User: The target is a bacterial addiction module antitoxin: MSYNIHLTQSFKQSVKRLGKRYRHVKDDVSKVIESLAHTPTAGALIPGSAGVRKLRVNNSDMAKGKSSGYRLLYLMSDSPDSKLYLLLLYAKSDQTDVTKRDLDELIEALKTETAVTDTQGDAPSEGSPTITKTPE

The starting antibody Fv, numbered sequentially along each chain, is: VH: DVQLKQSGPGLVQPSQSLSITCTVSGFSLTDYSVHWVRQSPGKGLEWLGVIRRSGNTYYNAAFISRLTISKDNSKSQVFFKMNSLQANDTGIYYCGRSLLGTGMDYWGQGTSVTVSS VL: DIQMTQTTSSLSASLGDRVTISCRASQDISGSVNWYQQKPDGTVKLLIYYTTKLYSGVPSRFSGSGSGTDYSLTISNLEQEDIATYFCQQVGDDSDTFGGGTKLEIK

A model of the two together, with the target as the first chain:
Amino acid sequence: MSYNIHLTQSFKQSVKRLGKRYRHVKDDVSKVIESLAHTPTAGALIPGSAGVRKLRVNNSDMAKGKSSGYRLLYLMSDSPDSKLYLLLLYAKSDQTDVTKRDLDELIEALKTETAVTDTQGDAPSEGSPTITKTPE
Amino acid sequence: DVQLKQSGPGLVQPSQSLSITCTVSGFSLTDYSVHWVRQSPGKGLEWLGVIRRSGNTYYNAAFISRLTISKDNSKSQVFFKMNSLQANDTGIYYCGRSLLGTGMDYWGQGTSVTVSS
Amino acid sequence: DIQMTQTTSSLSASLGDRVTISCRASQDISGSVNWYQQKPDGTVKLLIYYTTKLYSGVPSRFSGSGSGTDYSLTISNLEQEDIATYFCQQVGDDSDTFGGGTKLEIK
Repeated sequence: MSYNIHLTQSFKQSVKRLGKRYRHVKDDVSKVIESLAHTPTAGALIPGSAGVRKLRVNNSDMAKGKSSGYRLLYLMSDSPDSKLYLLLLYAKSDQTDVTKRDLDELIEALKTETAVTDTQGDAPSEGSPTITKTPE
Repeated sequence: DVQLKQSGPGLVQPSQSLSITCTVSGFSLTDYSVHWVRQSPGKGLEWLGVIRRSGNTYYNAAFISRLTISKDNSKSQVFFKMNSLQANDTGIYYCGRSLLGTGMDYWGQGTSVTVSS
Repeated sequence: DIQMTQTTSSLSASLGDRVTISCRASQDISGSVNWYQQKPDGTVKLLIYYTTKLYSGVPSRFSGSGSGTDYSLTISNLEQEDIATYFCQQVGDDSDTFGGGTKLEIK
């Protein structure tokens, strides 16, 4: 099909946490994932996020109204393998929006997770990158 | 049951290094970040730095030249090392976990550090 | 570099009162503010995250509000157990800073 879905660790953890309150969260998300694989641009681009998209997801455990559902954050791969990285699921009732710091941390975790699969070659060991940031 | 337990020396001589180990249980260091803060009578609470689930570290600019945070995910341990301690570094040092920007919901018991003289 | 200022270092109020503790940022925050309670024995609890969200198990008499540079914690129907020092924490894009604290006493 057009895009392959990759469930990141951050996404899996977020669904697990939501499942403690919302019995049908996995069913609600699974329907959207199937649709998204065929229409990967369905979510709105988050300005300044290096390509992260946000998509509304119905919460079947709540009263009607799209504003009380979930938000799915995901990233489309630019590579020929046509991957969709699911980054986070959150309930709109728990937070209004995602901060720049949250997005940066999700992207960091994705890069670390995918870099492990790139080390199967005959390459020597490499040092861990350290990013130094000055609070201001 | 989430816990962060701190160990390390409480009395340090001037110019020496401080090392604290924060051993965590009830959660994984691959899922949560760990922050370090200290509390002193003259300065209140000061954020010192963080090690994120990715292993990336971020430091308060005032401490970056002498502070190193690292971890061992398999041992559930976070390591804090600060060099060149002076009297004004006396205080209580805490580790605490955080999920993204939600704040420190569990804190270690604190390590009281006195820099003598 | 963002500083968080709690101009009131100590506050006295009566049981049952509504109390508001203020925290001001040195510049506009695009992120959020967290609130903590430190009991006299030194234990610290998270009360509010993402400016307005009540942490699990925290009594509903606690609430948070604010935007831009001005943030507040409100305690309605003050109880004896609320004797503590309260700290705000700025969580922005590039910084994590705490306010100086506000000590709350019942009288």

Expert: The structures and effects described here are a model's predictions, plausible but unverified by measurement.

User: Suppose the starting design, our first reference, acquires heavy-chain Y58->E. Which way does binding move?

Expert: Sharply downward, the model predicts. Heavy-chain Y58 lies against target E108 and hydrogen-bonds to it. The variant has no reliable pose, but swapping that ring for a negative charge beside another glutamate plausibly causes repulsion.

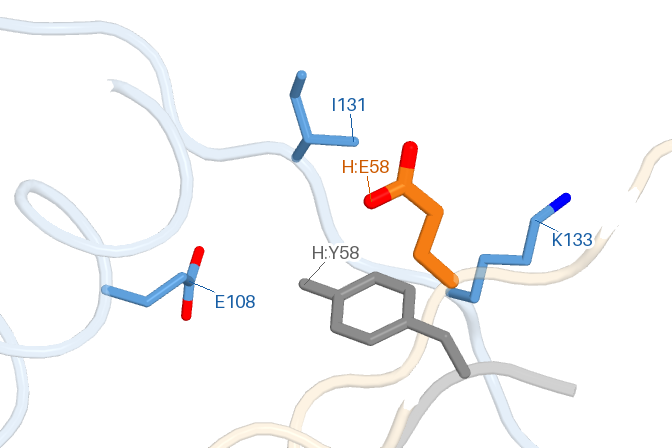
Heavy-chain Y58->E, with the old side chain in gray, the new one in orange, and target E108, I131 and K133 in blue. Throughout, dashed lines are the polar contacts of just the one model drawn; the text counts only contacts that most of the models share.

User: Is heavy-chain G101->H with light-chain K53->N bad news for binding?

Expert: Yes, predicted binding suffers badly. The backbone of heavy-chain G101 hydrogen-bonds to target D102, while light-chain K53 bonds to the target's S93 backbone and rests on its D94 and Q95. The variant cannot be placed with confidence. Histidine may be too bulky or asparagine too short, and this round cannot separate them.

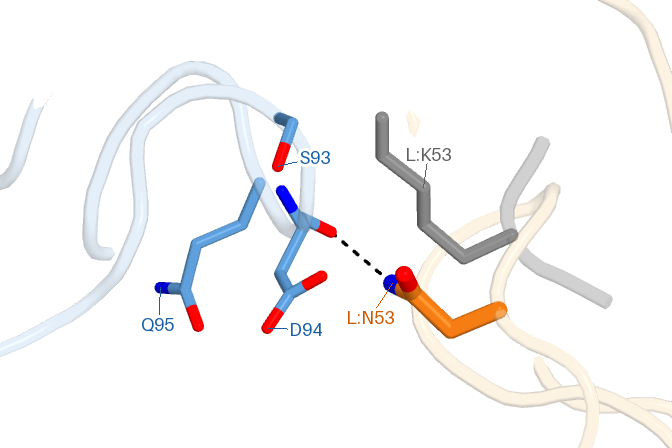
Light-chain K53->N beside target S93, D94 and Q95.

User: Does the light-chain D94->S variant retain less affinity than the reference?

Expert: No, it is predicted to hold more, and it becomes the reference. Neither side chain at this CDR-L3 position keeps a steady contact with the target. A salt bridge appears elsewhere, between heavy-chain D31 and target R17, but no local contact explains the gain.

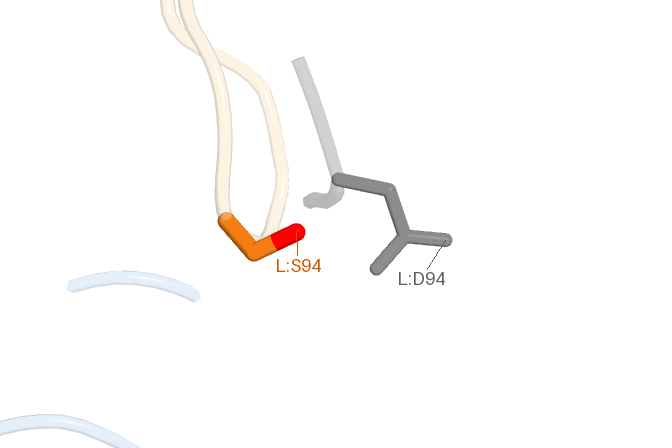
Light-chain D94->S, with the old binder laid onto the new pose and no target residue near enough to draw.

User: Would light-chain V91->G outcompete the reference?

Expert: No, it is expected to lose. Light-chain V91 in CDR-L3 sits against target R101, which glycine hardly reaches. The backbone hydrogen bond from light-chain G92 to that arginine also goes, as does contact between heavy-chain R53 and target A109. Valine probably helps seat the target's arginine against the loop.

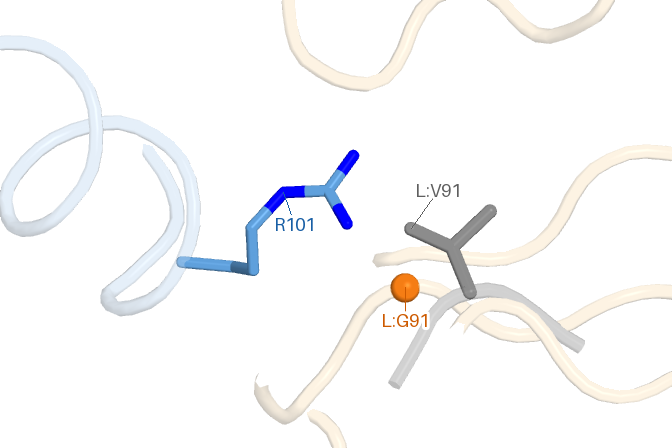
Light-chain V91->G beside target R101.

User: Is the light-chain D93->L variant a poorer binder?

Expert: Yes, a far poorer one in the prediction. The CDR-L3 aspartate only grazes target K100 and R101, whereas leucine settles against target D104. Heavy-chain L100 gains contact with target L88, but light-chain Y49 loses its hydrogen bond to the target's D94 backbone. A greasy side chain may suit this charged patch poorly.

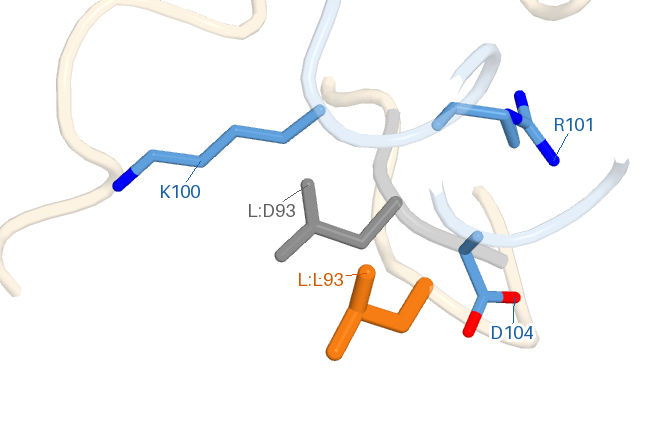
Light-chain D93->L near target K100, R101 and D104.

User: Before I order heavy-chain G101->S with light-chain S95->T, does the pair hurt binding?

Expert: No, it is predicted to help, and both changes join the reference. Heavy-chain S101 in CDR-H3 keeps the backbone hydrogen bond to target D102 and adds one through its hydroxyl. Light-chain position 95 just brushes target R101 either way. Heavy-chain R52 and S54 also gain contact with target E108 and A109, respectively. A small donor beside the aspartate is an attractive explanation, though neither change is tested alone.

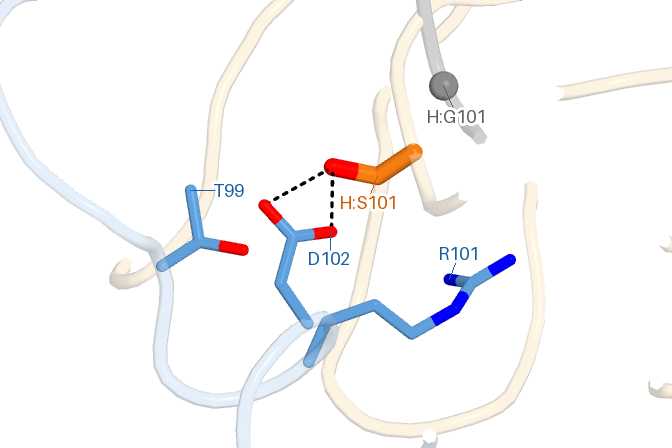
Heavy-chain G101->S near target T99, R101 and D102.

User: If the reference acquires heavy-chain L99->I, where does binding go?

Expert: Downward, by the model's estimate. Both CDR-H3 side chains lean on target R17, but heavy-chain D31 trades its salt bridge to that arginine for a hydrogen bond to target Q9. Heavy-chain R52 and R53 lose packing against target E108 and A109, although heavy-chain L100 reaches target L88. Branching nearer the backbone may disturb the surrounding fit.

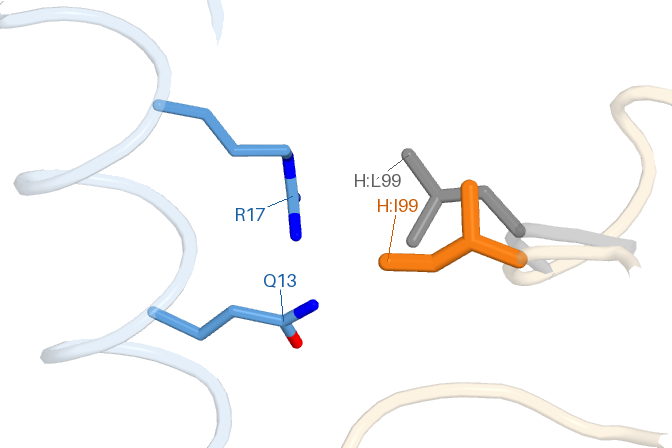
Heavy-chain L99->I beside target Q13 and R17.

User: Frankly, are heavy-chain Y32->I and S54->P together bad news?

Expert: Yes, modelled binding suffers greatly. Heavy-chain S54 in CDR-H2 hydrogen-bonds to target E108 and, through its backbone, to target T112. Proline, with no hydroxyl or backbone NH, merely rests on target A109 and T112. The isoleucine loses the tyrosine's faint touch on target R17, and the pose shifts, rearranging salt bridges. The missing hydrogen bonds are a likely cause, but either change could contribute.

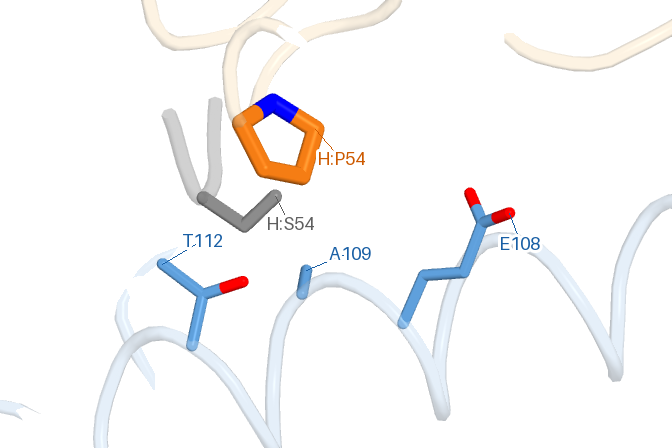
Heavy-chain S54->P near target E108, A109 and T112.

User: Does heavy-chain R52->H retain less affinity?

Expert: Yes, it is computed to retain less. Histidine still lies against target E105 and E108, but the salt bridge to the latter becomes a hydrogen bond. Heavy-chain D31 also loses its bridge to target R17, and heavy-chain S54 its contact with target A109. Arginine's charge pairing seems worth the cost of sitting near the positive target R101.

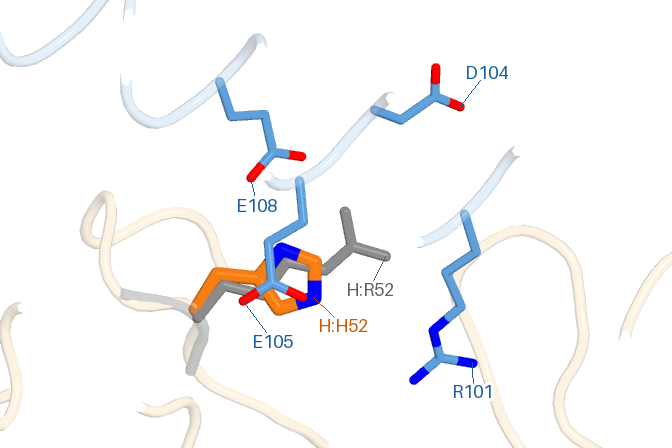
Heavy-chain R52->H among target R101, D104, E105 and E108.

User: Would heavy-chain R52->K with light-chain D96->S outcompete the reference?

Expert: No, it is predicted to lose by a wide margin. In the reference, heavy-chain R52 forms a salt bridge with target E108, and light-chain D96 with target R101. No trustworthy pose emerges for the variant. Lysine keeps the charge with different geometry, while serine cannot form a salt bridge, so both pairings may suffer.

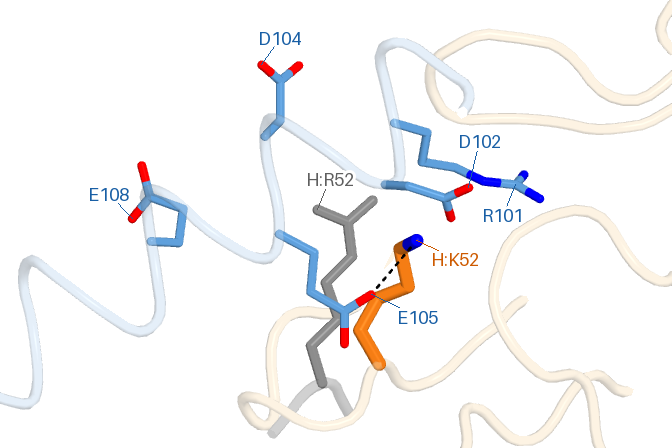
Heavy-chain R52->K near target R101, E105 and E108.

User: Do heavy-chain D31->R and T57->S make a poorer binder?

Expert: Yes, a poorer one, as modelled. The CDR-H1 arginine still touches target Q13, but the salt bridge to target R17 is gone. Heavy-chain position 57 goes from no steady contact to skimming target T132, and the pose shifts. Reversing the charge near the target's arginine is the likelier cause, though it is not isolated.

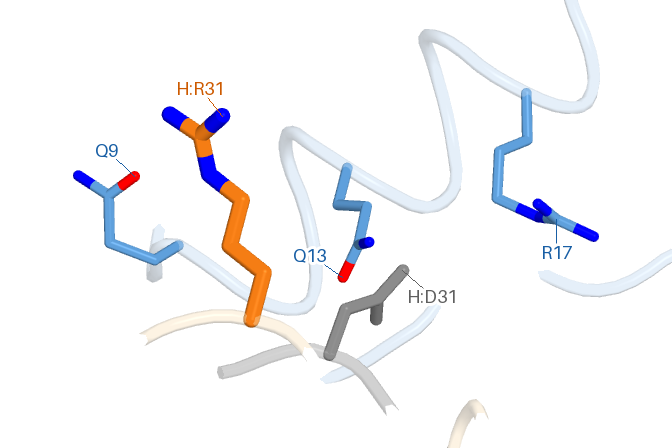
Heavy-chain D31->R near target Q9, Q13 and R17.

User: Before heavy-chain Y58->I and Y59->V go on the order sheet, do they hurt?

Expert: Yes, expected binding drops. Isoleucine gives up the tyrosine's hydrogen bond and packing with target E108, and heavy-chain R52 stops packing there too. Heavy-chain position 59 only swaps a glancing contact with target T134 for one with target T132. Together with the first round, this suggests that tyrosine's ring and hydroxyl suit heavy-chain position 58.

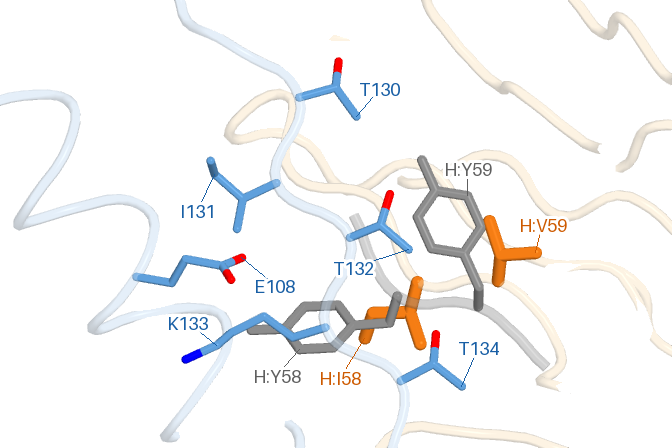
Heavy-chain Y58->I and Y59->V with target E108 and T130 through T134.

User: Imagine the reference takes on heavy-chain L100->K. Which way does binding move?

Expert: Steeply downward, according to the prediction. This CDR-H3 leucine nestles against target D102, E105 and L106. Lysine might look suited to the acids, yet the model finds no dependable pose. The site probably needs nonpolar bulk more than an opposite charge.

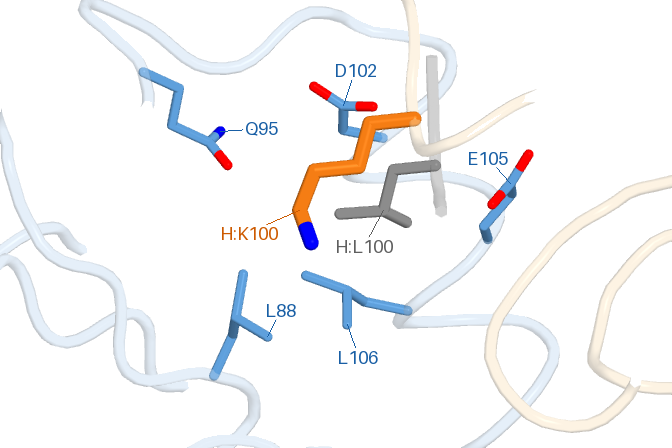
Heavy-chain L100->K among target L88, D102, E105 and L106.

User: Is heavy-chain R53->M plus T102->R bad news?

Expert: No, good news: predicted binding rises, and this becomes the reference. Heavy-chain M53 gives up arginine's hydrogen bond to target S10 and salt bridge to target E105, but keeps contact with target A109 and adds target L106. Heavy-chain R102 hydrogen-bonds to target Q95, where threonine has no steady contact. The pose shifts, bringing heavy-chain L100 onto target L88 and switching heavy-chain D31 from target R17 to Q9. The nonpolar fit, the longer reach or both may explain the gain.

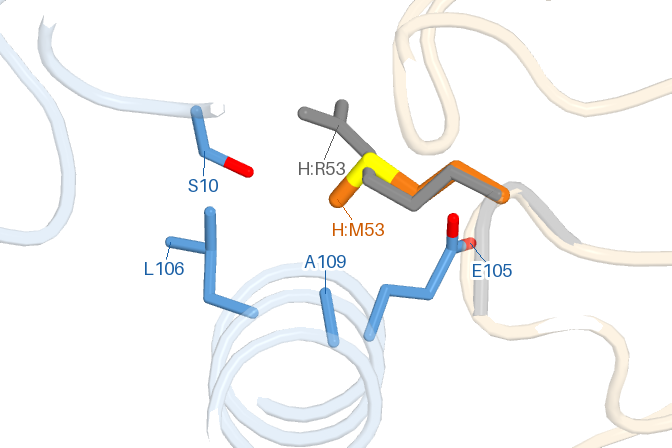
Heavy-chain R53->M near target S10, E105, L106 and A109.

User: Does the reversal, light-chain S94->D, retain less affinity?

Expert: No, predicted affinity is about the same, and the reference keeps serine. Either residue only brushes target R101. Serine's earlier advantage may therefore depend on the rest of the design.

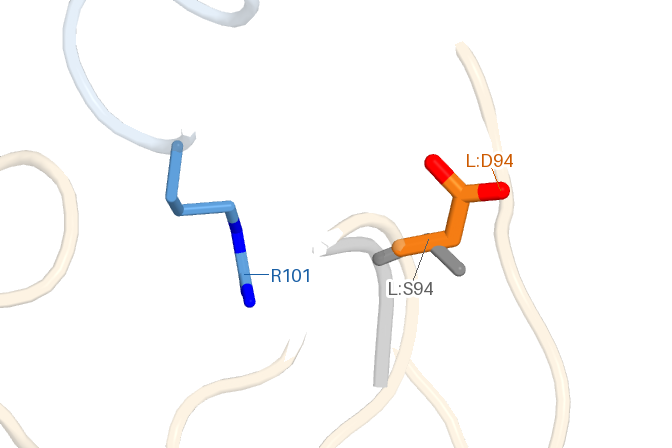
Light-chain S94->D beside target R101.

User: Would heavy-chain R102->G with light-chain G92->P outcompete the reference?

Expert: No, it is expected to lose heavily. Heavy-chain R102 hydrogen-bonds to target Q95, and the light-chain G92 backbone to target R101. The variant's pose is uncertain, but glycine removes the first donor and proline may distort CDR-L3. Their shares of the loss are unknown.

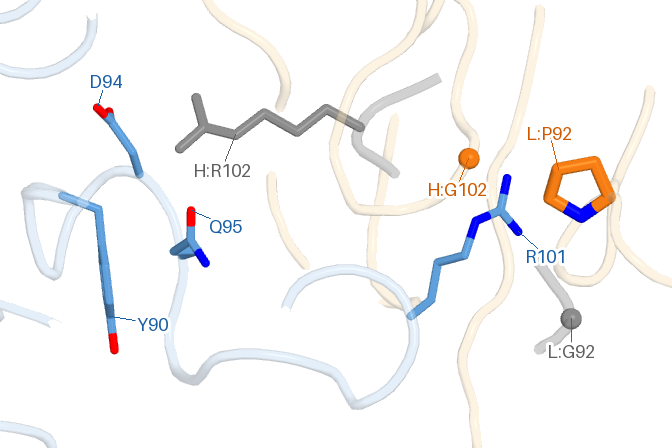
Light-chain G92->P and heavy-chain R102->G laid onto the earlier design's pose, with target Y90, D94, Q95 and R101.

User: Do light-chain D93->N and D96->W give a poorer binder?

Expert: Yes, a much poorer one in the model. Tryptophan loses the salt bridge to target R101 and finds no steady contact, while asparagine, like the aspartate it replaces, only grazes that arginine. The pose shifts, and light-chain V91 and Y50 lose packing on target R101 and D102. The broken bridge probably matters, although light-chain D96 is never changed alone.

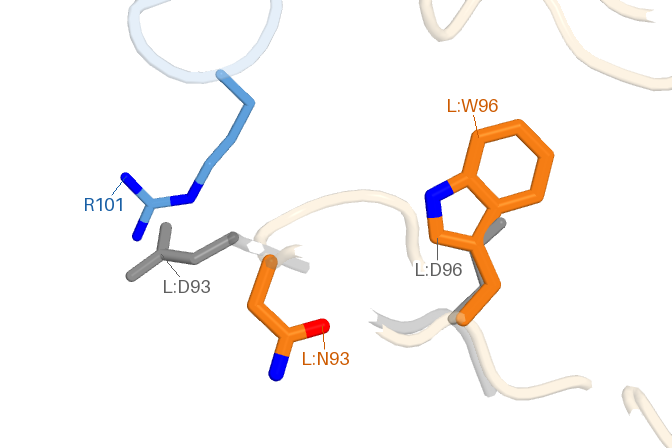
Light-chain D93->N and D96->W near target R101, with the old binder laid onto the new pose.

User: Which design is best overall?

Expert: The one carrying heavy-chain R53->M, G101->S and T102->R with light-chain D94->S and S95->T, predicted to bind far better than the start: VH: DVQLKQSGPGLVQPSQSLSITCTVSGFSLTDYSVHWVRQSPGKGLEWLGVIRMSGNTYYNAAFISRLTISKDNSKSQVFFKMNSLQANDTGIYYCGRSLLSRGMDYWGQGTSVTVSS VL: DIQMTQTTSSLSASLGDRVTISCRASQDISGSVNWYQQKPDGTVKLLIYYTTKLYSGVPSRFSGSGSGTDYSLTISNLEQEDIATYFCQQVGDSTDTFGGGTKLEIK

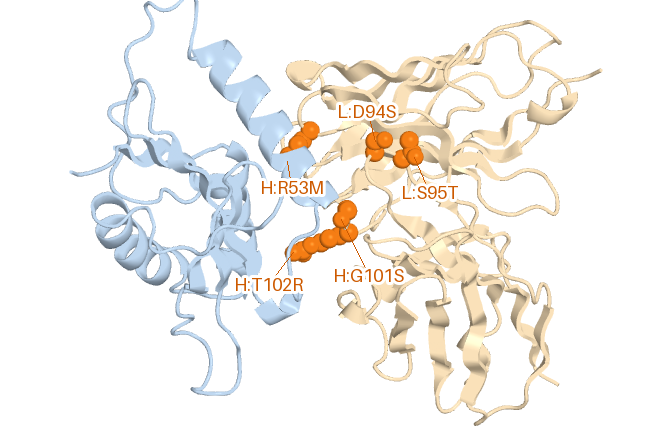
The final complex, with the target pale blue, the binder pale orange and the side chains that differ from the start as orange spheres.

User: What does this target want from a binder?

Expert: The predictions favor hydrogen-bond donors and complementary charge around its acids. Target E108 takes a salt bridge from heavy-chain R52 and hydrogen bonds from heavy-chain S54, N56 and Y58. Target D102 takes hydroxyls from the small heavy-chain S101 and from light-chain Y50. Target R101 is best met by an acid at light-chain 96, supported by light-chain V91 and the G92 backbone.

They also favor nonpolar side chains at heavy-chain M53 and L100, which together cover target L88, L106 and A109, and leucine over isoleucine at heavy-chain 99, against target R17. Heavy-chain D31 and R102 add polar links to target Q9 and Q95.

The predictions argue against an acid at heavy-chain 58, lysine at heavy-chain 100, histidine at heavy-chain 52, glycine at light-chain 91 and leucine at light-chain 93. On the weaker evidence of paired changes, they also discourage removing the acids at heavy-chain 31 and light-chain 96, or putting proline where a loop's backbone bonds to the target.